# Reshaping a helical minibinder against a ferric uptake regulator

The starting design was a 72-residue minibinder that laid two helices against the ferric uptake regulation protein of Nitrosomonadaceae.

Target sequence: MERNTRQRNAILGVITEAGRPLSTQEILVEGQAAVPSLSIATVYRTLKDLITEGWIVPVKLPGEADRYELTKLGKHYHFKCSSCSKVFDIHERIKNNNLPAPADFIVESYDLILYGRCSECVPKPGGTEPGVAKHLV

Starting binder sequence: QKDIEEKIKILKKQVKMFAEAERLLMEFLLTDDGDYNDDDDEEEFIEILMILQKKKQKLRQQFRKLKRMIRD

The two are predicted to dock like this:
Amino acid sequence: MERNTRQRNAILGVITEAGRPLSTQEILVEGQAAVPSLSIATVYRTLKDLITEGWIVPVKLPGEADRYELTKLGKHYHFKCSSCSKVFDIHERIKNNNLPAPADFIVESYDLILYGRCSECVPKPGGTEPGVAKHLV
Amino acid sequence: QKDIEEKIKILKKQVKMFAEAERLLMEFLLTDDGDYNDDDDEEEFIEILMILQKKKQKLRQQFRKLKRMIRD
């Protein structure tokens, strides 16, 4: 009971502090700083419970293991770095009049995943290719 | 040189396969009626996920090692 609460709080705390979607391995490594005995089995079990209870949501990425982030009220989207594999939040939206939809179609929703290189992975001198949609999966 | 690049290609494919397996198993764990009271089934899925995660980590270590060998 209390051990389960400490491990749960460590995992939820790691996801909260990250401010971005984390992989299970990222959660494990960061959680072990607070609870050194944290196992990957506990991470999976706790993620199931936290998702079921609505605290976190899985981030689905084509051909990738899921990432996990805090449940948010607003719609947001994701960027995956092809170099370091980290996933980041995109908080801006495409305005409805800029969506590439066929004429006379009504867009009710969309998803957005950008692929590229994050700021830590961008080659600085002269060879910049911003995260234009190219997936590595 | 060519042999190392071919091994990297194989490892990338294997890492993708393990990542997809992990994703599907997690979906099975989550798509139940939300009540995984059968501890045997949940524990079995988690044990498989643990194995996949360990294998994925080993493959990634091999990948980094091979990439350094190309740079040297």

On the binder's first helix, E22 hydrogen-bonded to target T24 and Y44, while M26, L29 and L30 covered target L47, K48 and I51. On the second, E42, I46, L49 and M50 lay along the target helix bearing I40, A41, Y44, R45 and K48.

Nothing here was made or tested; all structures and binding effects are predictions. Each candidate was built from, and compared with, the working design, the best so far.

## The face of the target helix

The first candidate carried E22N, where the glutamate bonded to target T24 and Y44 and rested against A65. In its presence, predicted binding appeared greatly diminished, and no reliable pose emerged. The shorter, neutral asparagine may have been unable to serve both hydrogen-bond partners.

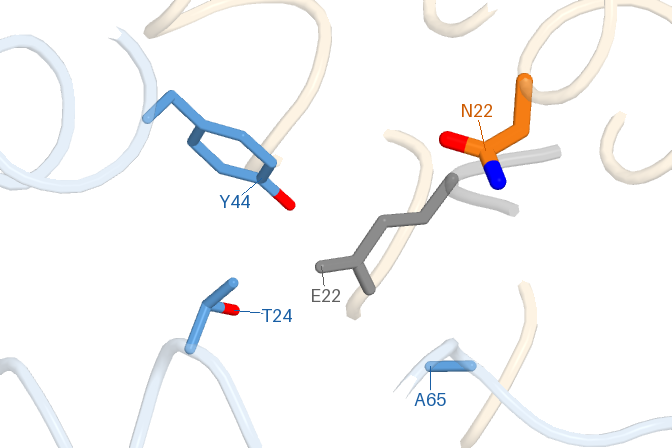
E22N near target T24, Y44 and A65, with the old side chain gray, the new one orange and target residues blue. The close-ups each come from a single predicted structure, whose polar contacts are dashed; the text counts only contacts that most of the models share.

The next candidate combined E22Q with I46W, replacing an isoleucine that sat on target A41 and R45. Incorporating the pair was predicted to reduce affinity sharply, leaving the pose uncertain. Tryptophan may have been too bulky, although glutamine also removed a charge.

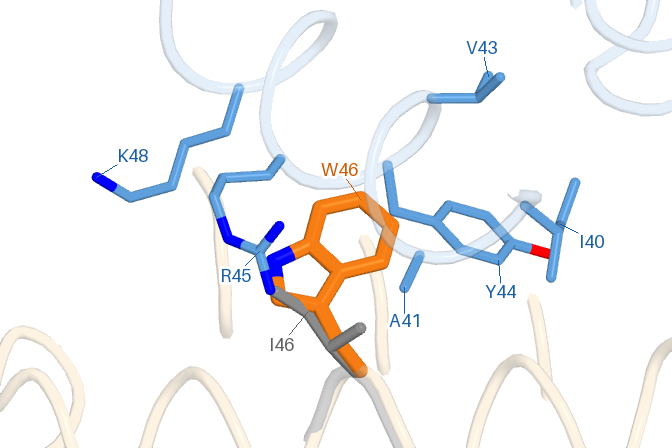
I46W, laid onto the working design's pose, with target I40, A41, V43, Y44, R45 and K48.

I46L came with I48Q and M69E, two positions without steady target contact. As a result, modelled affinity was lost, and the binder could not be placed with confidence. Any of the three could have contributed.

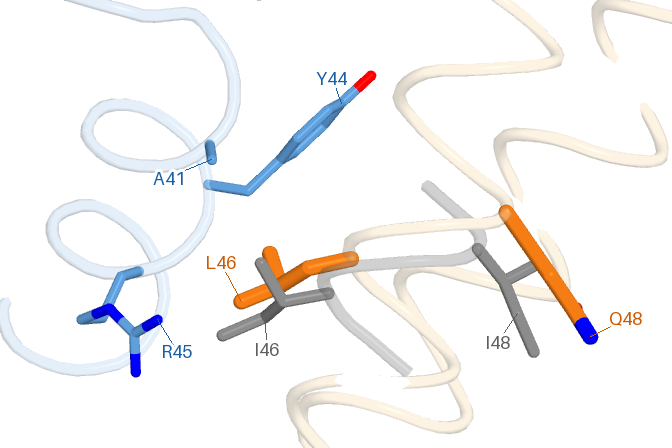
I46L and I48Q with target A41, Y44 and R45.

M26G, L30V and Q57R altered side chains that respectively met target L47, covered target K48 and I51, and grazed target Q25. The computed binding verdict was worse, with no dependable pose. Glycine was a plausible culprit, since it removes a hydrophobic side chain and destabilizes helices.

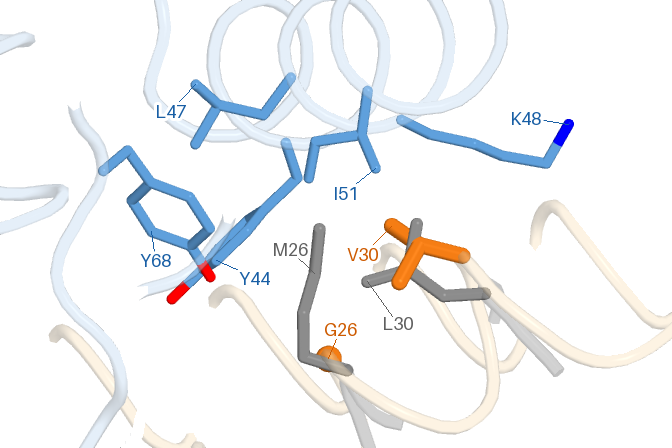
L30V and M26G, laid onto the working design's pose, with target Y44, L47, K48, I51 and Y68.

I46L was then tried alone, over target A41 and R45. In its presence, predicted binding appeared diminished and the pose was again unresolved. Leucine and isoleucine are equally large, so the site probably preferred isoleucine's branching close to the backbone. The starting sequence remained the working design.

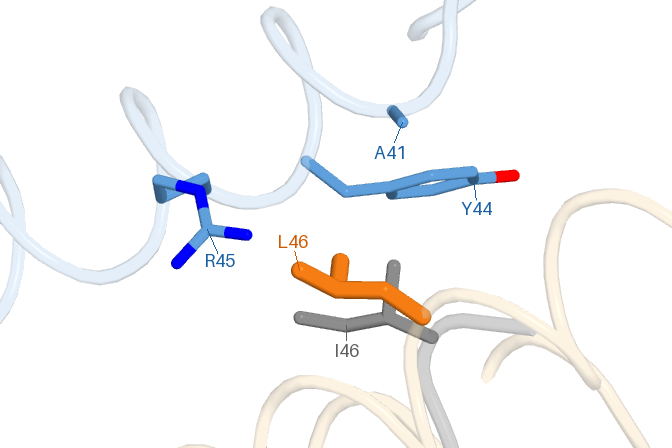
I46L with target A41, Y44 and R45.

## The flanks near target K48, Q25 and Y44

D32V and K54Y changed two residues that had no consistent contact with the target. Incorporating them was predicted to boost affinity, and both entered the working design. V32 made a backbone hydrogen bond to target K48, binder R23 settled against target D66, and Y54 made no steady contact. Because the new bond involved backbone, a local shift in fit seemed likelier than recognition of valine itself.

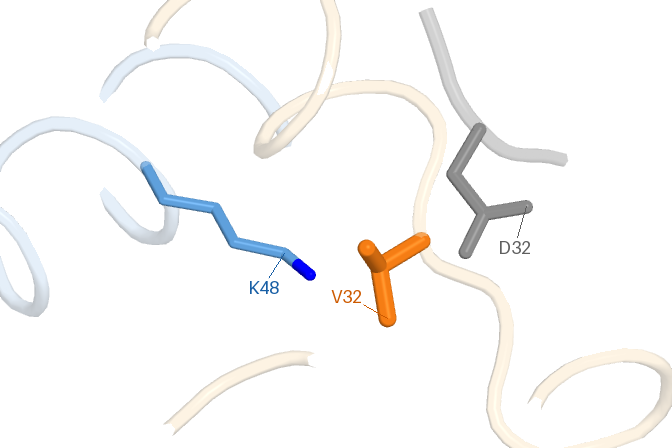
D32V beside target K48.

Q53H replaced a glutamine that, in this working design, hydrogen-bonded to target T24 and Y44 and leaned on the tyrosine. As a result, modelled affinity was gained, and the histidine was kept. It hydrogen-bonded to target Q25 and nestled against that residue and target I40. Binder Q57 also closed onto target Q25, while R23 left target D66. A ring offering both a flat surface and polar nitrogens plausibly suited this partly polar, partly hydrophobic patch.

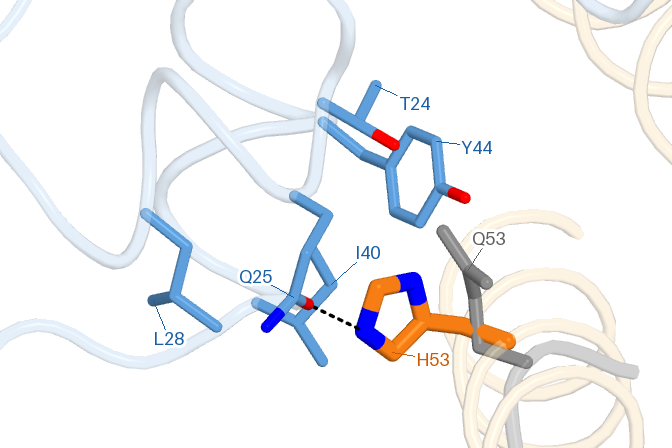
Q53H with target T24, Q25, L28, I40 and Y44.

E22N was tried again, with the glutamate now bonded only to target Y44. The computed verdict was that binding worsened. Asparagine kept that bond and binder R23 returned to target D66, but L29 lost a backbone hydrogen bond to target K48, and E42 moved away from like-charged target D49. These mixed shifts did not clearly explain the decline.

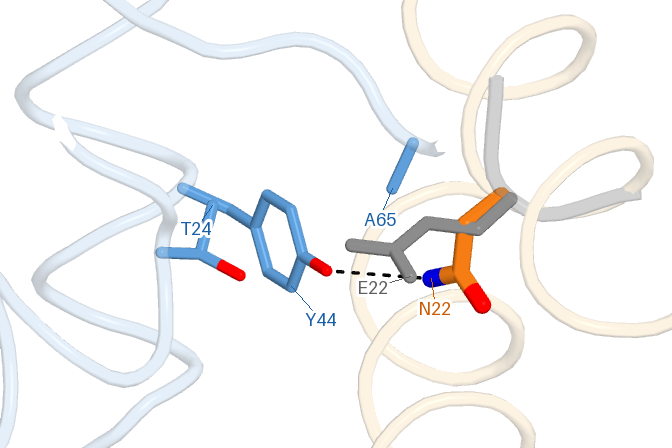
E22N with target T24, Y44 and A65.

F18L, H53F, K56I and R71N arrived together. H53 had engaged target Q25 and I40, K56 had brushed target A65, and the other two had no lasting contact. With these replacements, predicted binding appeared greatly diminished, without a credible pose. Phenylalanine keeps a ring but cannot form histidine's hydrogen bond, which may have been part of the cost.

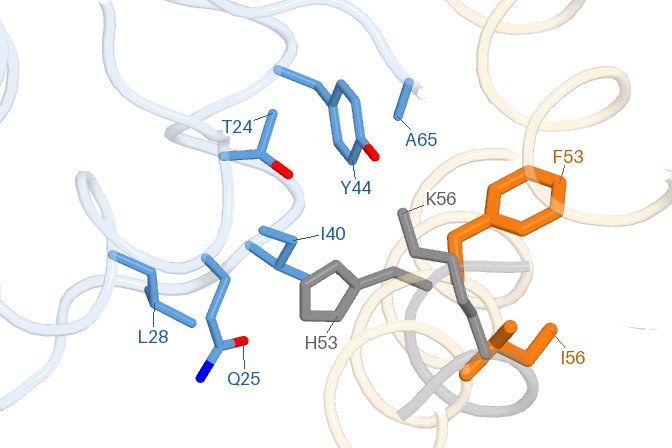
H53F and K56I with target T24, Q25, L28, I40, Y44 and A65.

## The outskirts and the charged rim

V15I enlarged a side chain with no steady hold on the target. Incorporating it was predicted to leave affinity about the same, and it was not adopted. I15 likewise stayed clear of the target, which probably explained the neutral result, although binder L29 lost its backbone bond to target K48.

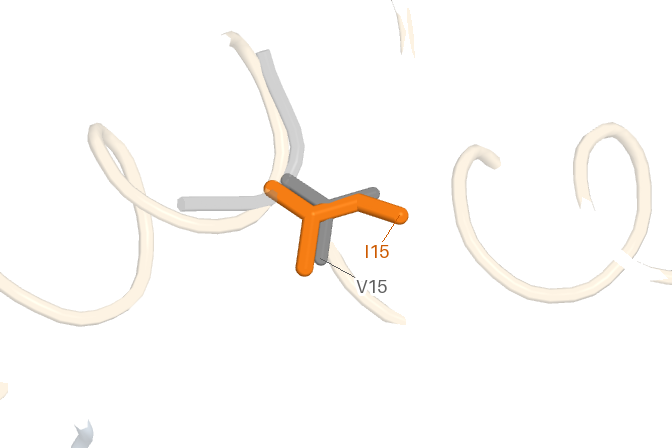
V15I, with no target residue close enough to be drawn.

E43D shortened an acid that formed a salt bridge with target R45. As a result, modelled affinity was neither appreciably gained nor lost, so E43 stayed. Aspartate preserved the bridge, suggesting that charge mattered more than length opposite the flexible arginine.

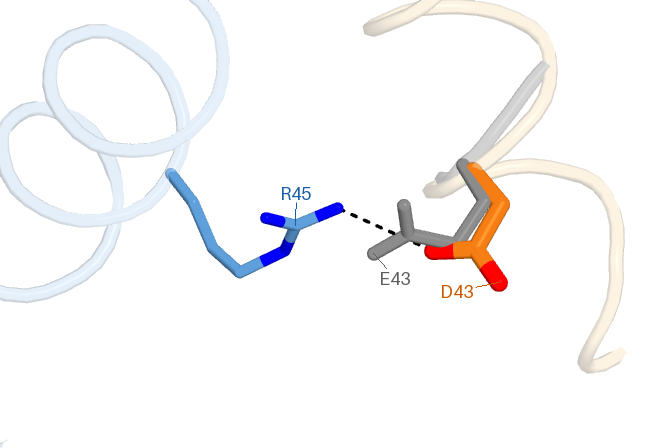
E43D opposite target R45.

R23A, G34H and M50A followed. R23 had sat near the equally positive target K60, G34 had no steady partner, and M50 had covered target I40 and A41. The computed binding verdict was an improvement, and all three were carried forward. A23 lightly touched target K60 and D66, A50 retained only target A41, and H34 found no partner. Binder E20 reached target G63, while L29 and V32 lost their backbone bonds to target K48. Relief of charge repulsion was one plausible benefit, but no replacement was tested alone.

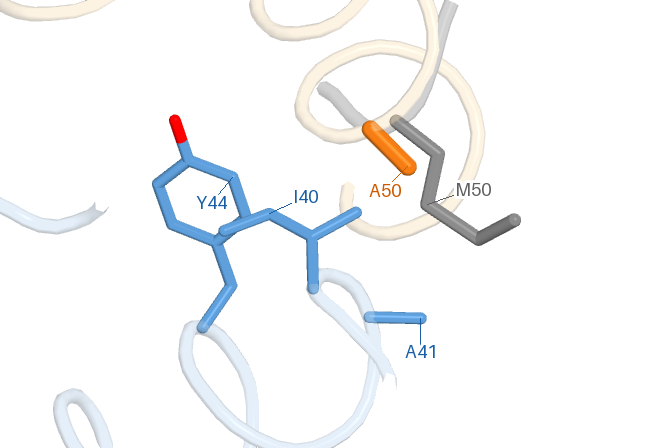
M50A with target I40, A41 and Y44.

## The loop around target G63 and the adjoining helix face

E20L, A23P, L49F and R71V were combined. E20 had rested on target G63, A23 had skimmed target K60 and D66, L49 had lain on target Y44, and R71 had no regular contact. In their presence, predicted binding appeared severely diminished, and no trustworthy pose remained. Proline may have disrupted the first helix, and phenylalanine may have crowded the tyrosine.

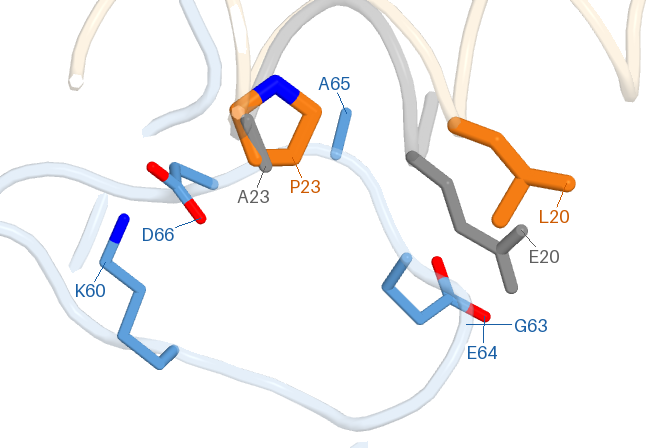
A23P and E20L with target K60, G63, E64, A65 and D66.

L30F, I46M, L49K and A50M changed the residues covering target K48, I51, A41, R45 and Y44. Incorporating them was predicted to reduce affinity steeply, with the binder's placement left in doubt. Reshaping so much hydrophobic surface while adding a charge probably spoiled the fit.

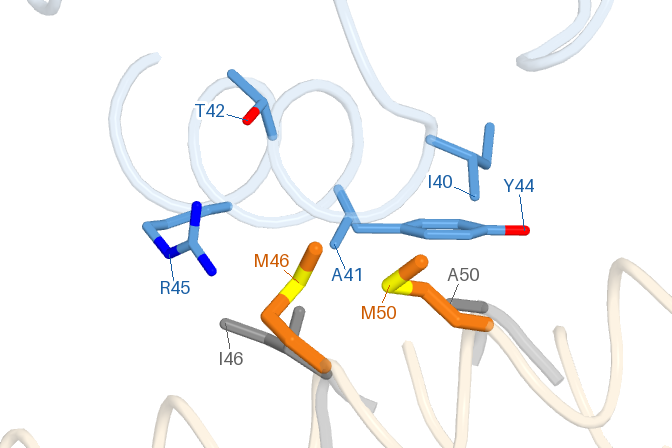
I46M and A50M, laid onto the working design's pose, with target I40, A41, T42, Y44 and R45.

E20H, E22D, E42M and L49I replaced the contact with target G63, two contacts with target Y44, and E42's salt bridge to target K48. As a result, much modelled affinity was lost. D22 still bonded to the tyrosine but no longer lay against it, I49 still touched it, and H20 lost target G63. M42 rested on target K48 but could not pair with its charge. That loss may have outweighed removing E42's repulsion with target D49.

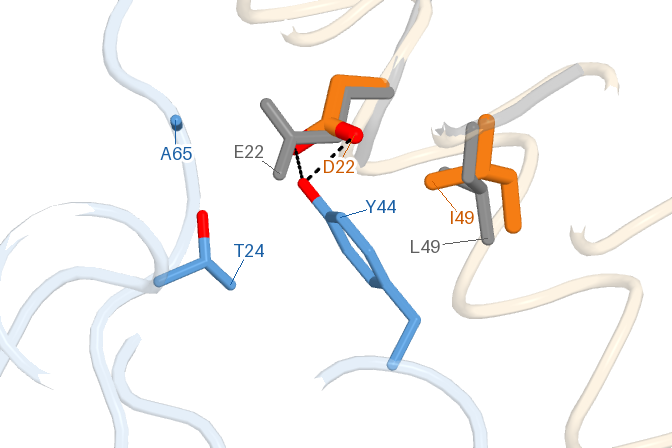
E22D and L49I with target T24, Y44 and A65.

Next came V15I, K16E, E22N and L30V. V15 had no steady contact, K16 grazed target G63, E22 bonded to and rested on target Y44, and L30 covered target K48 and I51. The computed verdict was improved binding, and all four joined the working design. N22 kept the hydrogen bond, V30 kept both partners, and I15 and E16 behaved like their predecessors. Binder I46 gained target Y44 and H53 gained target T24, while E20 left target G63. The smaller side chains may have let the helices settle differently. Since E22N had twice fared worse alone, its effect probably depended on its surroundings, or the other replacements compensated for it.

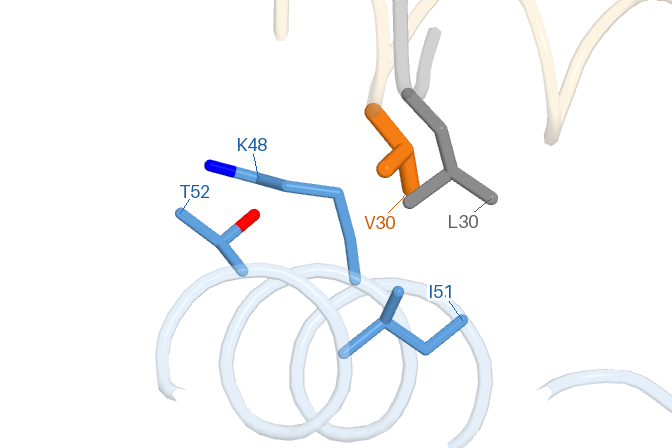
L30V with target K48, I51 and T52.

L29G, D33Q, E42V and L49H removed a light touch on target K48, both salt bridges to that lysine, and the leucine on target Y44. In their presence, predicted binding appeared greatly diminished, and no convincing pose was found. Losing both acids was a likely cause, though glycine and histidine could also have contributed. None was kept.

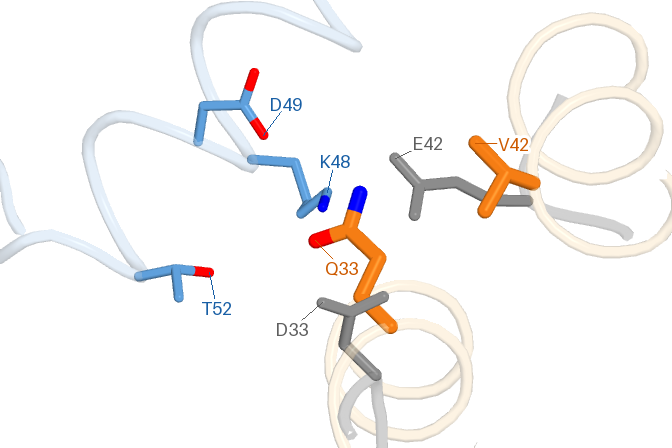
E42V and D33Q, laid onto the working design's pose, with target K48, D49 and T52.

## What this target wants from a binder

The best design carried V15I, K16E, E22N, R23A, L30V, D32V, G34H, M50A, Q53H and K54Y. It was predicted to bind far better than the start, through a confidently modelled interface.

Its sequence: QKDIEEKIKILKKQIEMFAEANALLMEFLVTVDHDYNDDDDEEEFIEILAILHYKKQKLRQQFRKLKRMIRD

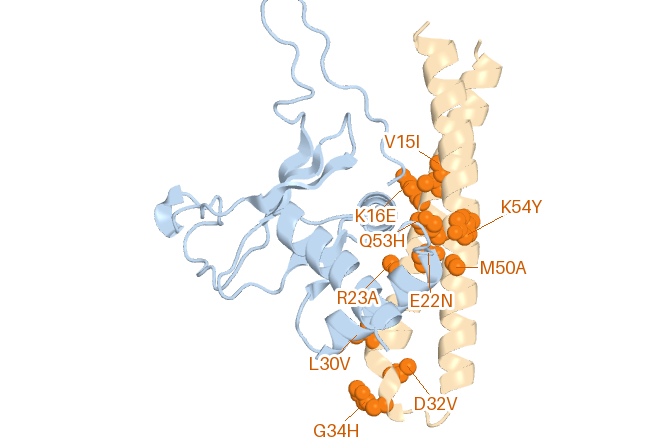
The whole final complex, with the target pale blue, the binder pale orange and side chains differing from the start as orange spheres.

The predictions favored a close hydrophobic cover over the target helix from A41 to I51, supplied by binder M26, V30, I46, L49 and A50. Isoleucine was preferred to leucine at 46, and small side chains sufficed at 30 and 50. Histidine at 53 gave the clearest single gain, ultimately bonding to target T24 and Q25 and touching target I40 and Y44. Position 22 supplied a hydrogen bond to target Y44, with asparagine favored only in combination.

Around this core, the models favored acids facing the target's basic residues: binder D33 and E42 at target K48, glutamate or aspartate at 43 for target R45, and E27 at target K60.

On evidence mostly from combined replacements, the predictions argued against a positive charge near target K60, glycine or proline in the contacting stretch of the first helix, bulkier or charged residues in the core, replacing L49, and removing the acids around target K48.